The target is the bacterial UPF0235 protein IMF03_03240.

Target sequence: MSNQPESAVSTYVRDSDQGVVLKVQVQTRASRDEVVGPHGDALKIRITAAPVAGAANKHLLKFLAKKLKVARSQMSITSGATSRAKSIAIEGISAEEVRQRLTRKGFKI

Starting antibody Fv, numbered sequentially along each chain: VH: QVQLQESGPGLVKPSQTLSLTCTVSAYSISSGLRVNWIRQHPGKGLEWIGYIRGSGSTKYNPSLKSRVTISRDTSKNQFSLKLSSVTAADTAVYYCARYELKHHGRSWGQGTTLTVSS VL: DIQMTQSPSSLSASVGDRVTITCRASQNIDNELAWYQQKPGKVPKPLIYSASNLQSGVPSRFSGSGSGTDFTLTISSLQPEDVATYFCHQGFITPTTFGAGTKLELK

Modelled complex:
């Protein structure tokens, strides 16, 4: 028996011990960097970087840092470093601020 | 590196407001630092009280939310915890602690004991 | 709120024994489970993060396993300095919560 969150929007970001945790599903070699939208319990994100080791991760974090108005040092990949499905811990920001900055008006699936 | 040190009155009377400070050294909190307050009741477990984010916004344990305020004073490089209307149930060791993302671990201050007694 | 049920509440073991302590979360917390060691009069010391990763400087006899709701801390060969109280802690969602602790003693 599980008690699930009431909204699909809230499933990809939560306030945790590490601060805020953002679950993402990453697609590389896209035509542009963009937040696509909710995808299961994650947020689908496209980036232009090639699927090469740490380069894609650096690109992803740079893109998200800009969108979220946080420093790179405030962010860490806590799981999925070599996987398309990743969890990213972010200090200095709330889950609500993440939702507002990533999935505000204009957000489409 | 970054060090945390709690201080407080040691003893308060029931119904008073507890006020504790967490002094930070080797790091300027104006640069952004998340600090958690956690307490440990005598011979028992740990309870998360709340935290203040690097932005200055706060989040509190719902069990304490009506009585607790966490704040910071960047000029003194300190965080503060205020807990109003204290009772004997608030007797505990109080810690400030921070999570270090790059070390995936929580650093704790030494703790300060608070006793609520008439 | 997520309740963390830790067992046993206490246990006695001999030097060299394999010790197992368990922690169950009332709902899924993925791998966001930490283990702490606390000796009398000391602050909690982190041992394990993200269910299975050793903190820096923690002896390799400590290990963690599990995901979802069921988690285990194992000490492969108990040493005298491992006498302590052990806590699990979920960092998945606020309010973050701790297990009630396991007091480990030498026989």
């Amino acid at each position: 028996m599980s008690n699930q969150p009431e909204s699909a929007v809230s499933t990809y970001v939560r306030d945790s011990d590490q601060g805020v945790v953002l679950k993402v599903q990453v697609q590389t070699r896209a035509s542009r960097d963009e937040v696509v939208g909710p995808h299961g319990d994650a947020l689908k994100i496209r980036i232009t970087a090639a699927p090469v080791a740490g380069a894609a991760n650096k690109h992803l974090l740079k893109f998200l840092a800009k969108k979220l108005k946080v420093a790179r040092s405030q962010m860490s990949i806590t799981s999925g470093a070599t996987s398309r499905a990743k969890s990213i811990a972010i200090e200095g920001i709330s889950a609500e601020e993440v939702r507002q900055r990533l999935t505000r008006k204009g957000f489409k699936i | 590196q970054v060090q945390l040190q709690e201080s407080g009155p040691g003893l308060v009377k029931p119904s008073q407001t507890l006020s504790l400070t967490c002094t930070v050294s080797a790091y300027s909190i104006s640069s952004g630092l998340r600090v958690n307050w956690i307490r440990q009741h005598p011979g028992k477990g740990l309870e998360w009280i709340g935290y203040i984010r690097g932005s200055g916004s706060t989040k509190y344990n719902p069990s304490l939310k009506s009585r607790v305020t966490i704040s910071r004073d960047t000029s003194k490089n300190q965080f503060s915890l205020k807990l109003s209307s204290v009772t004997a149930a608030d007797t505990a060791v109080y810690y400030c602690a921070r999570y270090e993302l790059k070390h995936h671990g929580r650093s704790w201050g030494q703790g300060t004991t608070l006793t609520v007694s008439s | 709120d997520i309740q963390m049920t830790q067992s046993p509440s206490s246990l006695s073991a001999s030097v060299g024994d394999r010790v197992t302590i368990t922690c169950r979360a009332s709902q899924n917390i993925d791998n966001e489970l930490a283990w702490y060691q606390q000796k009398p009069g000391k602050v909690p010391k982190p041992l394990i993060y993200s269910a299975s990763n050793l903190q820096s400087g923690v002896p390799s006899r400590f290990s963690g396993s599990g995901s979802g709701t069921d988690f285990t801390l194992t000490i492969s060969s108990l040493q005298p300095e491992d006498v302590a109280t052990y806590f699990c802690h979920q960092g998945f969602i606020t309010p973050t919560t701790f297990g009630a602790g396991t007091k480990l003693e030498l026989k």

All structures and effects on binding described here are computed, not measured.

## Variant 1

Q: In CDR-H2, VH R53 forms a salt bridge with target D15 and rests against S94. What does VH R53N do?

A: Predicted affinity is higher, and this variant replaces the starting design as the reference. The asparagine lies against target G92 and I93, while VH R34 gains a hydrogen bond to the backbone of target S16. A shorter, neutral side chain may let the loops settle together better.

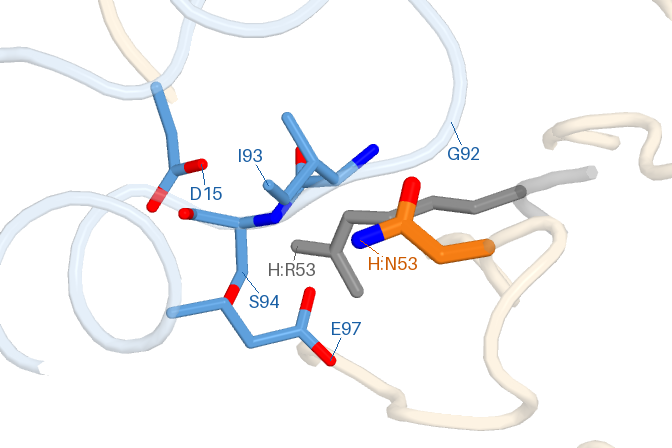
VH R53N, with the old side chain in gray, the new one in orange and target D15, G92, I93 and S94 in blue. Here and below, any dashes link polar atoms that lie close in one sampled model; the text follows the consensus of the predictions, so the two can differ.

## Variant 2

Q: VH L101, in CDR-H3, covers target strand residues M75, S76, A89 and E91. How does VH L101V fare?

A: Predicted affinity is lower, so leucine stays. Valine keeps those partners and adds target Q74, but VL G91 loses its backbone hydrogen bond with target D17. The shorter side chain may reach the strands only by shifting the rest of the interface.

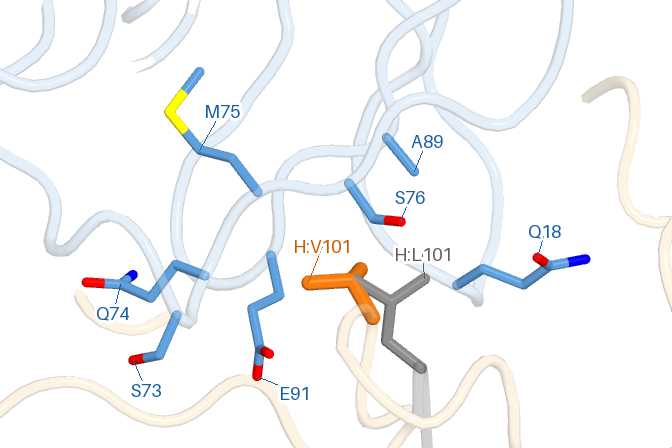
VH L101V beside target Q74, M75, S76, A89 and E91.

## Variant 3

Q: VH G32, in CDR-H1, makes no lasting contact with the target. What follows from VH G32N?

A: The variant has higher predicted affinity and becomes the reference. Asparagine reaches target Q74, and hydrogen bonds form from VH R34 to the target D17 backbone and from VH S57 to target E97. Filling unused space probably helps, even though VH K59 loses its salt bridge with target D15.

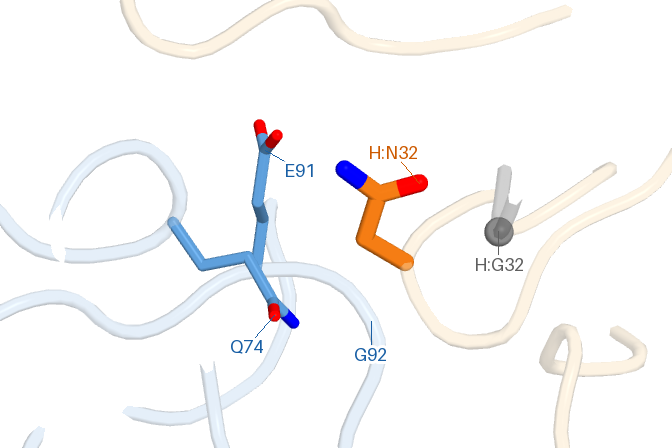
VH G32N near target Q74, E91 and G92.

## Variant 4

Q: VH R34, in CDR-H1, pairs with target D15, touches G19 and hydrogen-bonds to the backbone of S16, D17 and I93. VH K59, in CDR-H2, only grazes target D15. What happens with VH R34W+K59N?

A: Predicted affinity is far lower, and neither mutation is kept. No reliable bound arrangement emerges, so the new contacts are unknown. Tryptophan cannot reproduce arginine's charge and spread of hydrogen bonds, making it the likelier cause, though the two mutations are not separated.

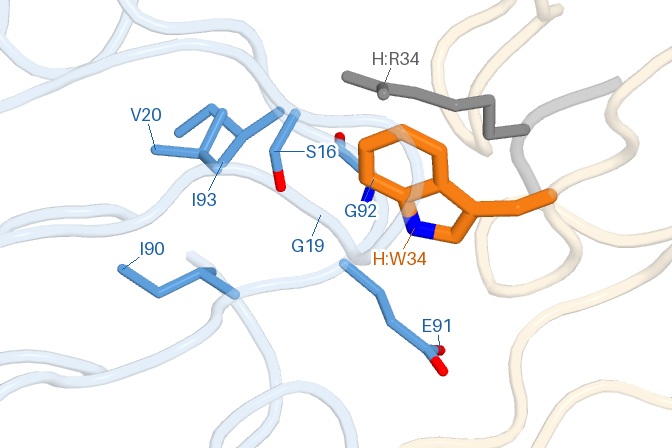
VH R34W with target S16, G19, E91 and I93.

## Variant 5

Q: VH R106, in CDR-H3, forms a salt bridge with target D17. Does VH R106K make a difference?

A: Predicted affinity is about the same, and the reference stands. Lysine makes the same salt bridge, suggesting that positive charge matters more here than the shape of the group carrying it.

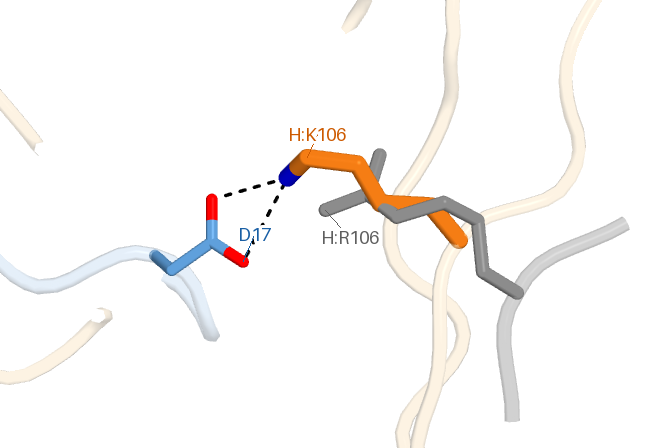
VH R106K next to target D17.

## Variant 6

Q: VH S57, in CDR-H2, hydrogen-bonds to E97 on a target helix. What is the effect of VH S57R?

A: There is little change in predicted affinity, so serine remains. The new arginine forms a salt bridge with target E97, and VH R34 pairs with target E91. However, VH R34 releases the backbone of target D17 and I93, which may cancel the gains.

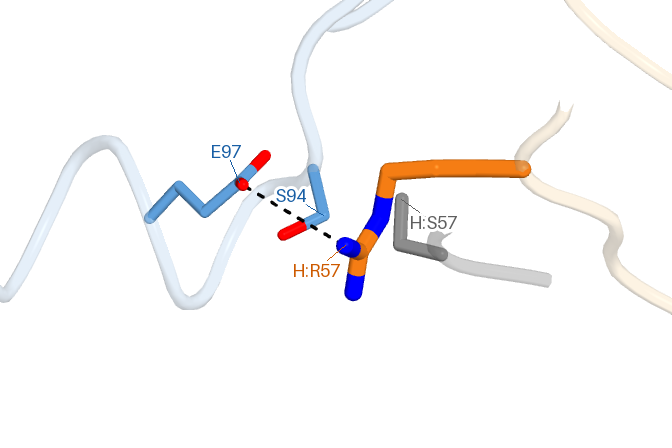
VH S57R beside target S94 and E97.

## Variant 7

Q: VH S31, in CDR-H1, just brushes target G92. How does VH S31T compare with the reference?

A: Predicted affinity stays about level, and the mutation is not carried forward. Threonine finds no consistent partner on the target, so its extra methyl group probably sits outside the working interface.

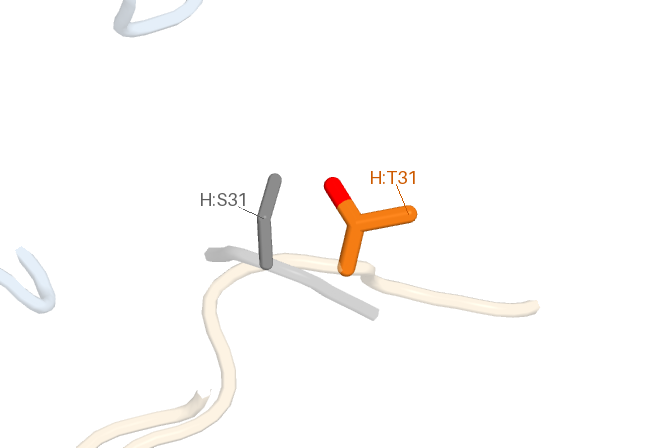
VH S31T, with no target residue close enough to be drawn.

## Variant 8

Q: VH N53 lies against target G92 and I93. VL F92, in CDR-L3, rests on target R14 and hydrogen-bonds to it through its own backbone. What comes of VH N53Q + VL F92R?

A: The pair gives much lower predicted affinity and is dropped. VL R92 keeps the backbone bond but puts a positive charge beside target R14. VH Q53 bonds to the target I93 backbone, which VH R34 lets go. Charge repulsion and competition with VH R34 could both contribute.

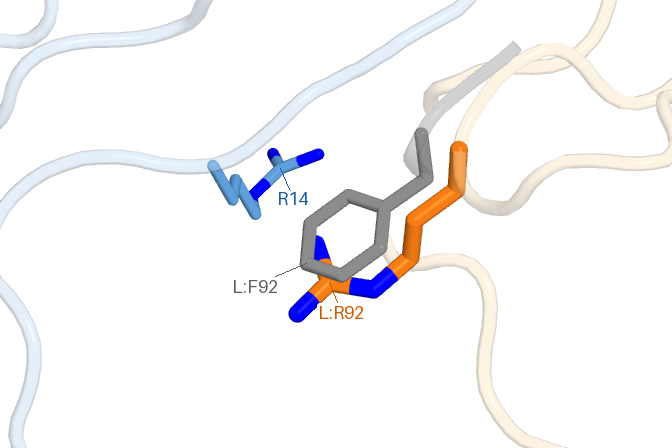
VL F92R next to target R14.

## Variant 9

Q: VH R34 holds the target loop around S16 and D17, while VL T94, in CDR-L3, hydrogen-bonds to the target D15 backbone. What does VH R34P + VL T94V do?

A: Predicted affinity is far lower, and the reference is retained. Valine preserves the backbone pairing with target D15, but proline only skims D17, and VH Y51 loses target D15. Proline cannot donate hydrogen bonds, so losing the arginine's network is the likely cause, although valine may share the blame.

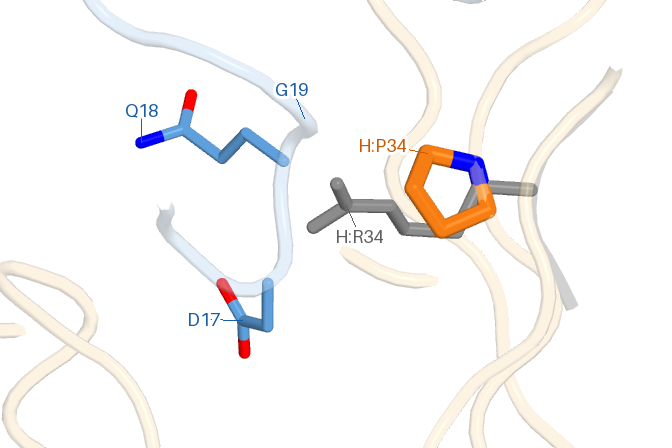
VH R34P near target D17, Q18 and G19, with the old binder laid onto the new pose.

## Variant 10

Q: VH Y51, in CDR-H2, leans on and hydrogen-bonds to target D15, and VH L101 covers target M75, S76 and E91. How does VH Y51L+L101E turn out?

A: Much lower predicted affinity rules this pair out. VH L51 has no stable target contact, and VH E101 hardly reaches target S76. Leucine lacks tyrosine's hydroxyl, and glutamate seems ill suited to a partly nonpolar patch beside acidic target E91. Either could account for the loss.

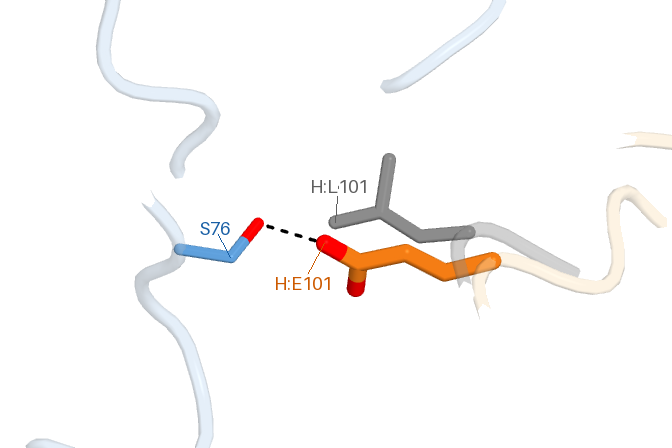
VH L101E near target S76, with the old binder superimposed on the new pose.

## Variant 11

Q: VH S55, in CDR-H2, hydrogen-bonds to target E97. What changes with VH S55R?

A: Predicted affinity hardly moves, and serine is kept. Arginine forms a salt bridge with target E97 and bonds to the backbone of K69 and G92. It also approaches the like charge of target R101, and VH R34 loses its bonds to target D17 and I93, plausibly offsetting the benefit.

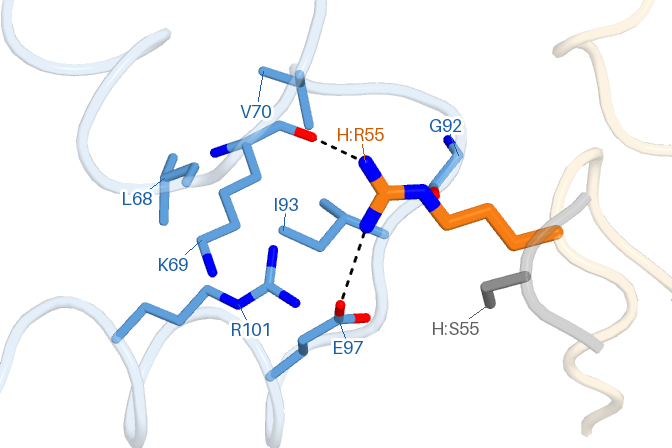
VH S55R among target K69, G92, E97 and R101.

## Variant 12

Q: The hydroxyl of VH S57 can account for its hydrogen bond to target E97. What happens when VH S57A removes it?

A: Predicted affinity is essentially unchanged, as is the choice of reference. Alanine still touches target E97, and VH N53 takes up a hydrogen bond to it. With serine, arginine and alanine performing alike, this position appears permissive.

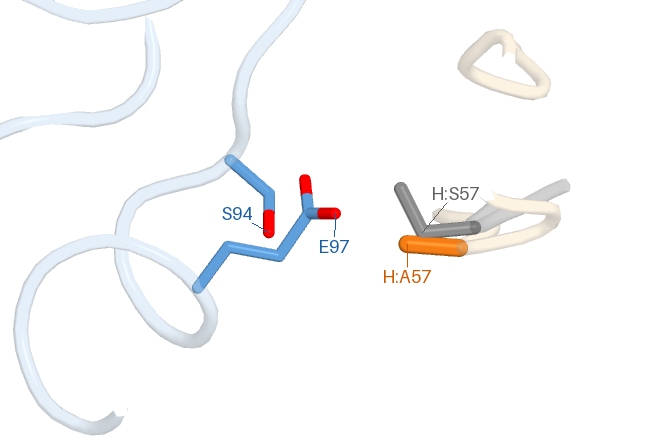
VH S57A beside target S94 and E97.

## Variant 13

Q: VH N32 sits against target Q74. How does VH N32S fare?

A: The two designs have similar predicted affinity, and asparagine stays. Serine also touches target Q74, so the earlier gain may reflect having a small side chain in place of flexible glycine, rather than anything unique to the amide.

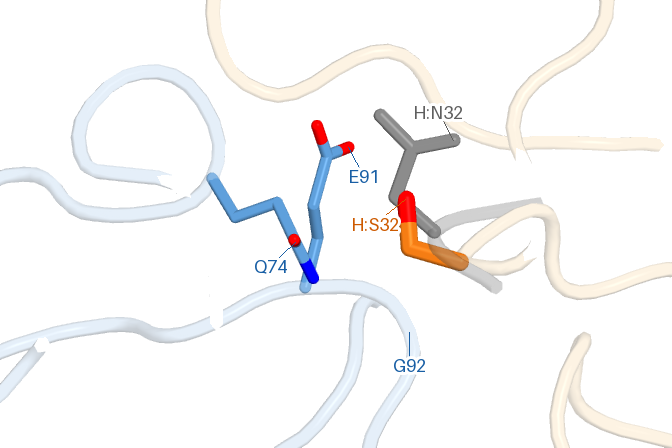
VH N32S near target Q74, E91 and G92.

## Variant 14

Q: VH Y51 meets target D15 through both packing and a hydrogen bond. What does VH Y51S do on its own?

A: Predicted affinity is far lower, so tyrosine remains. Serine makes no lasting target contact, and VH R34 loses the backbone of target S16 and D17, as it does in variant 10. A hydroxyl alone seems insufficient: the ring probably provides reach and helps keep the target loop in place.

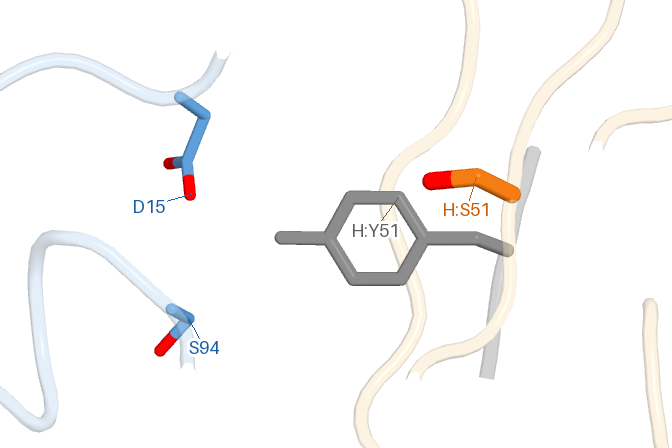
VH Y51S with target D15 and S94.

## Variant 15

Q: VH L101 contacts target M75, S76 and E91. What does VH L101V do now that the reference carries VH N32?

A: This time predicted affinity is much lower, and leucine is again retained. Valine adds target Q74 and A89, but VL G91 once more loses its backbone bond with target D17, and VH Y51 no longer packs against target D15. Extra local contacts apparently do not repay the disturbance elsewhere.

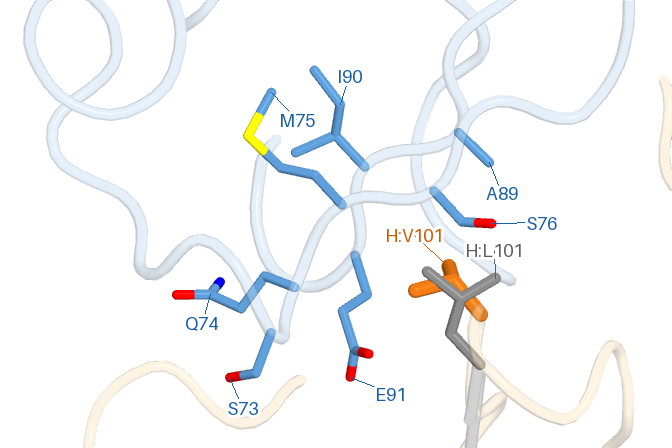
VH L101V against target Q74, M75, S76, A89 and E91.

## Variant 16

Q: In CDR-H3, VH Y99 touches target Q18, while VH E100 has no regular target partner. What results from VH Y99F+E100R?

A: Predicted affinity is higher, and both mutations enter the reference. Phenylalanine rests on target D17, arginine forms a salt bridge with target E91, and VH N36 bonds to the target D17 backbone. Reversing a negative charge near an acidic surface is a plausible explanation, but neither mutation is tested alone.

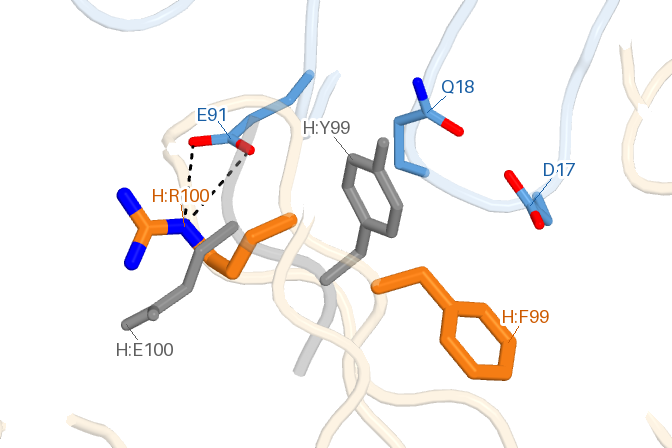
VH Y99F+E100R with target D17, Q18 and E91.

## Variant 17

Q: VH R98, in CDR-H3, makes only glancing contact with target E91. What is the effect of VH R98S?

A: It leaves predicted affinity about the same and is not adopted. Serine has no persistent target contact, while VH S57 regains its bond to target E97. The arginine seems dispensable, perhaps because VH R100 already pairs with target E91.

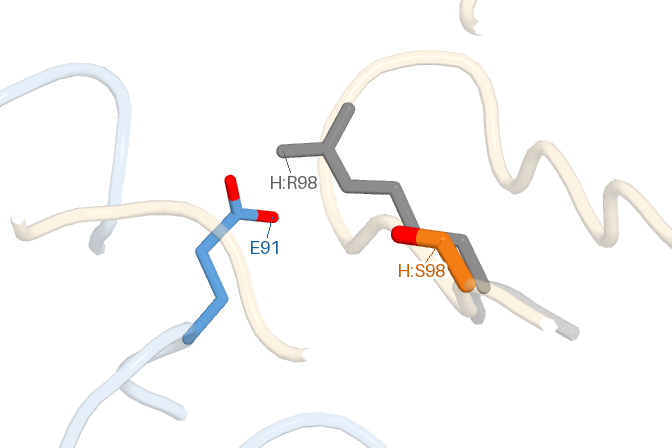
VH R98S near target E91.

## Variant 18

Q: VH L101 covers target M75, S76, A89 and E91, and VL E32, in CDR-L1, forms a salt bridge with target R14. How does VH L101V + VL E32W compare?

A: Predicted affinity is roughly unchanged, so the reference holds. Tryptophan trades the salt bridge for packing against target S16, Q18, V21 and T78. Valine adds target Q18, Q74 and I90, and VH R98 replaces VH R100 in pairing with target E91. Tryptophan may offset a cost of valine, or the altered CDR-H3 may tolerate valine better.

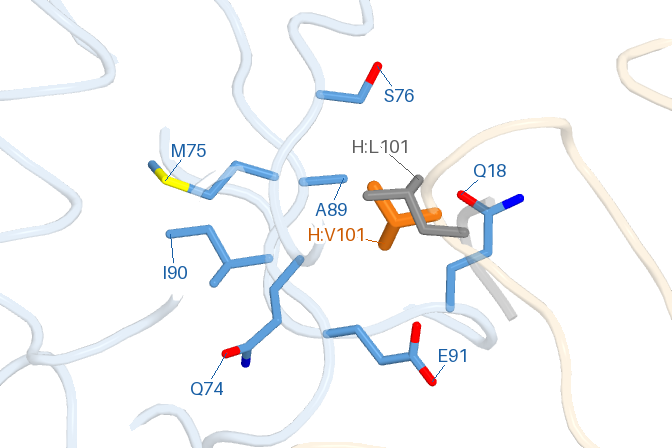
VH L101V among target Q18, Q74, M75, S76, A89, I90 and E91.

## The final design and its lessons

The best design is variant 16, carrying VH G32N+R53N+Y99F+E100R with VL unchanged. Its predicted affinity is far higher than that of the starting design, and its interface is modelled with confidence.

Final sequence: VH: QVQLQESGPGLVKPSQTLSLTCTVSAYSISSNLRVNWIRQHPGKGLEWIGYINGSGSTKYNPSLKSRVTISRDTSKNQFSLKLSSVTAADTAVYYCARFRLKHHGRSWGQGTTLTVSS VL: DIQMTQSPSSLSASVGDRVTITCRASQNIDNELAWYQQKPGKVPKPLIYSASNLQSGVPSRFSGSGSGTDFTLTISSLQPEDVATYFCHQGFITPTTFGAGTKLELK

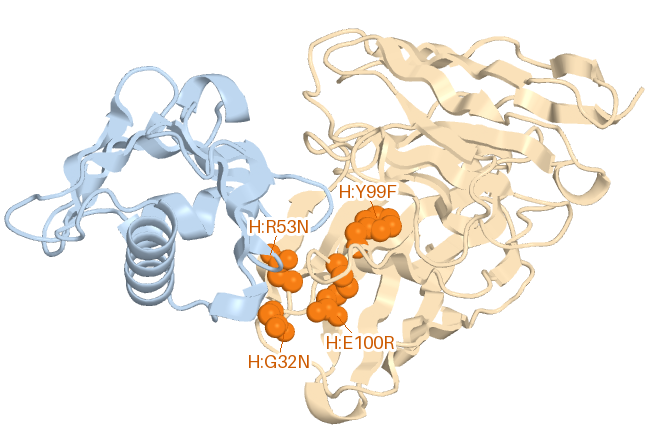
The final complex, with the target in pale blue, the binder in pale orange and the side chains that differ from the start as orange spheres.

The predictions favor a binder that grips the target from R14 to G19. VH R34 supplies a long hydrogen-bond donor for the target backbone, VH Y51 an aromatic hydroxyl for target D15, and VH position 106 a positive charge for target D17. The backbone of VL G91, F92 and T94 bonds to the same stretch.

Around this core, they favor a small polar residue at VH 32, asparagine over arginine at VH 53, and leucine at VH 101 against the target strands. Phenylalanine at VH 99 and arginine at VH 100 are favored as a pair, facing target D17 and E91. VH 31, 55, 57 and 98 tolerate the substitutions tried, and added salt bridges to target E97 bring no clear predicted gain.

The predictions argue against shrinking VH Y51 or changing VH L101 to valine alone. Less directly, since the evidence comes from paired mutations, they also disfavor replacing VH R34 and placing like charges beside target R14 or E91.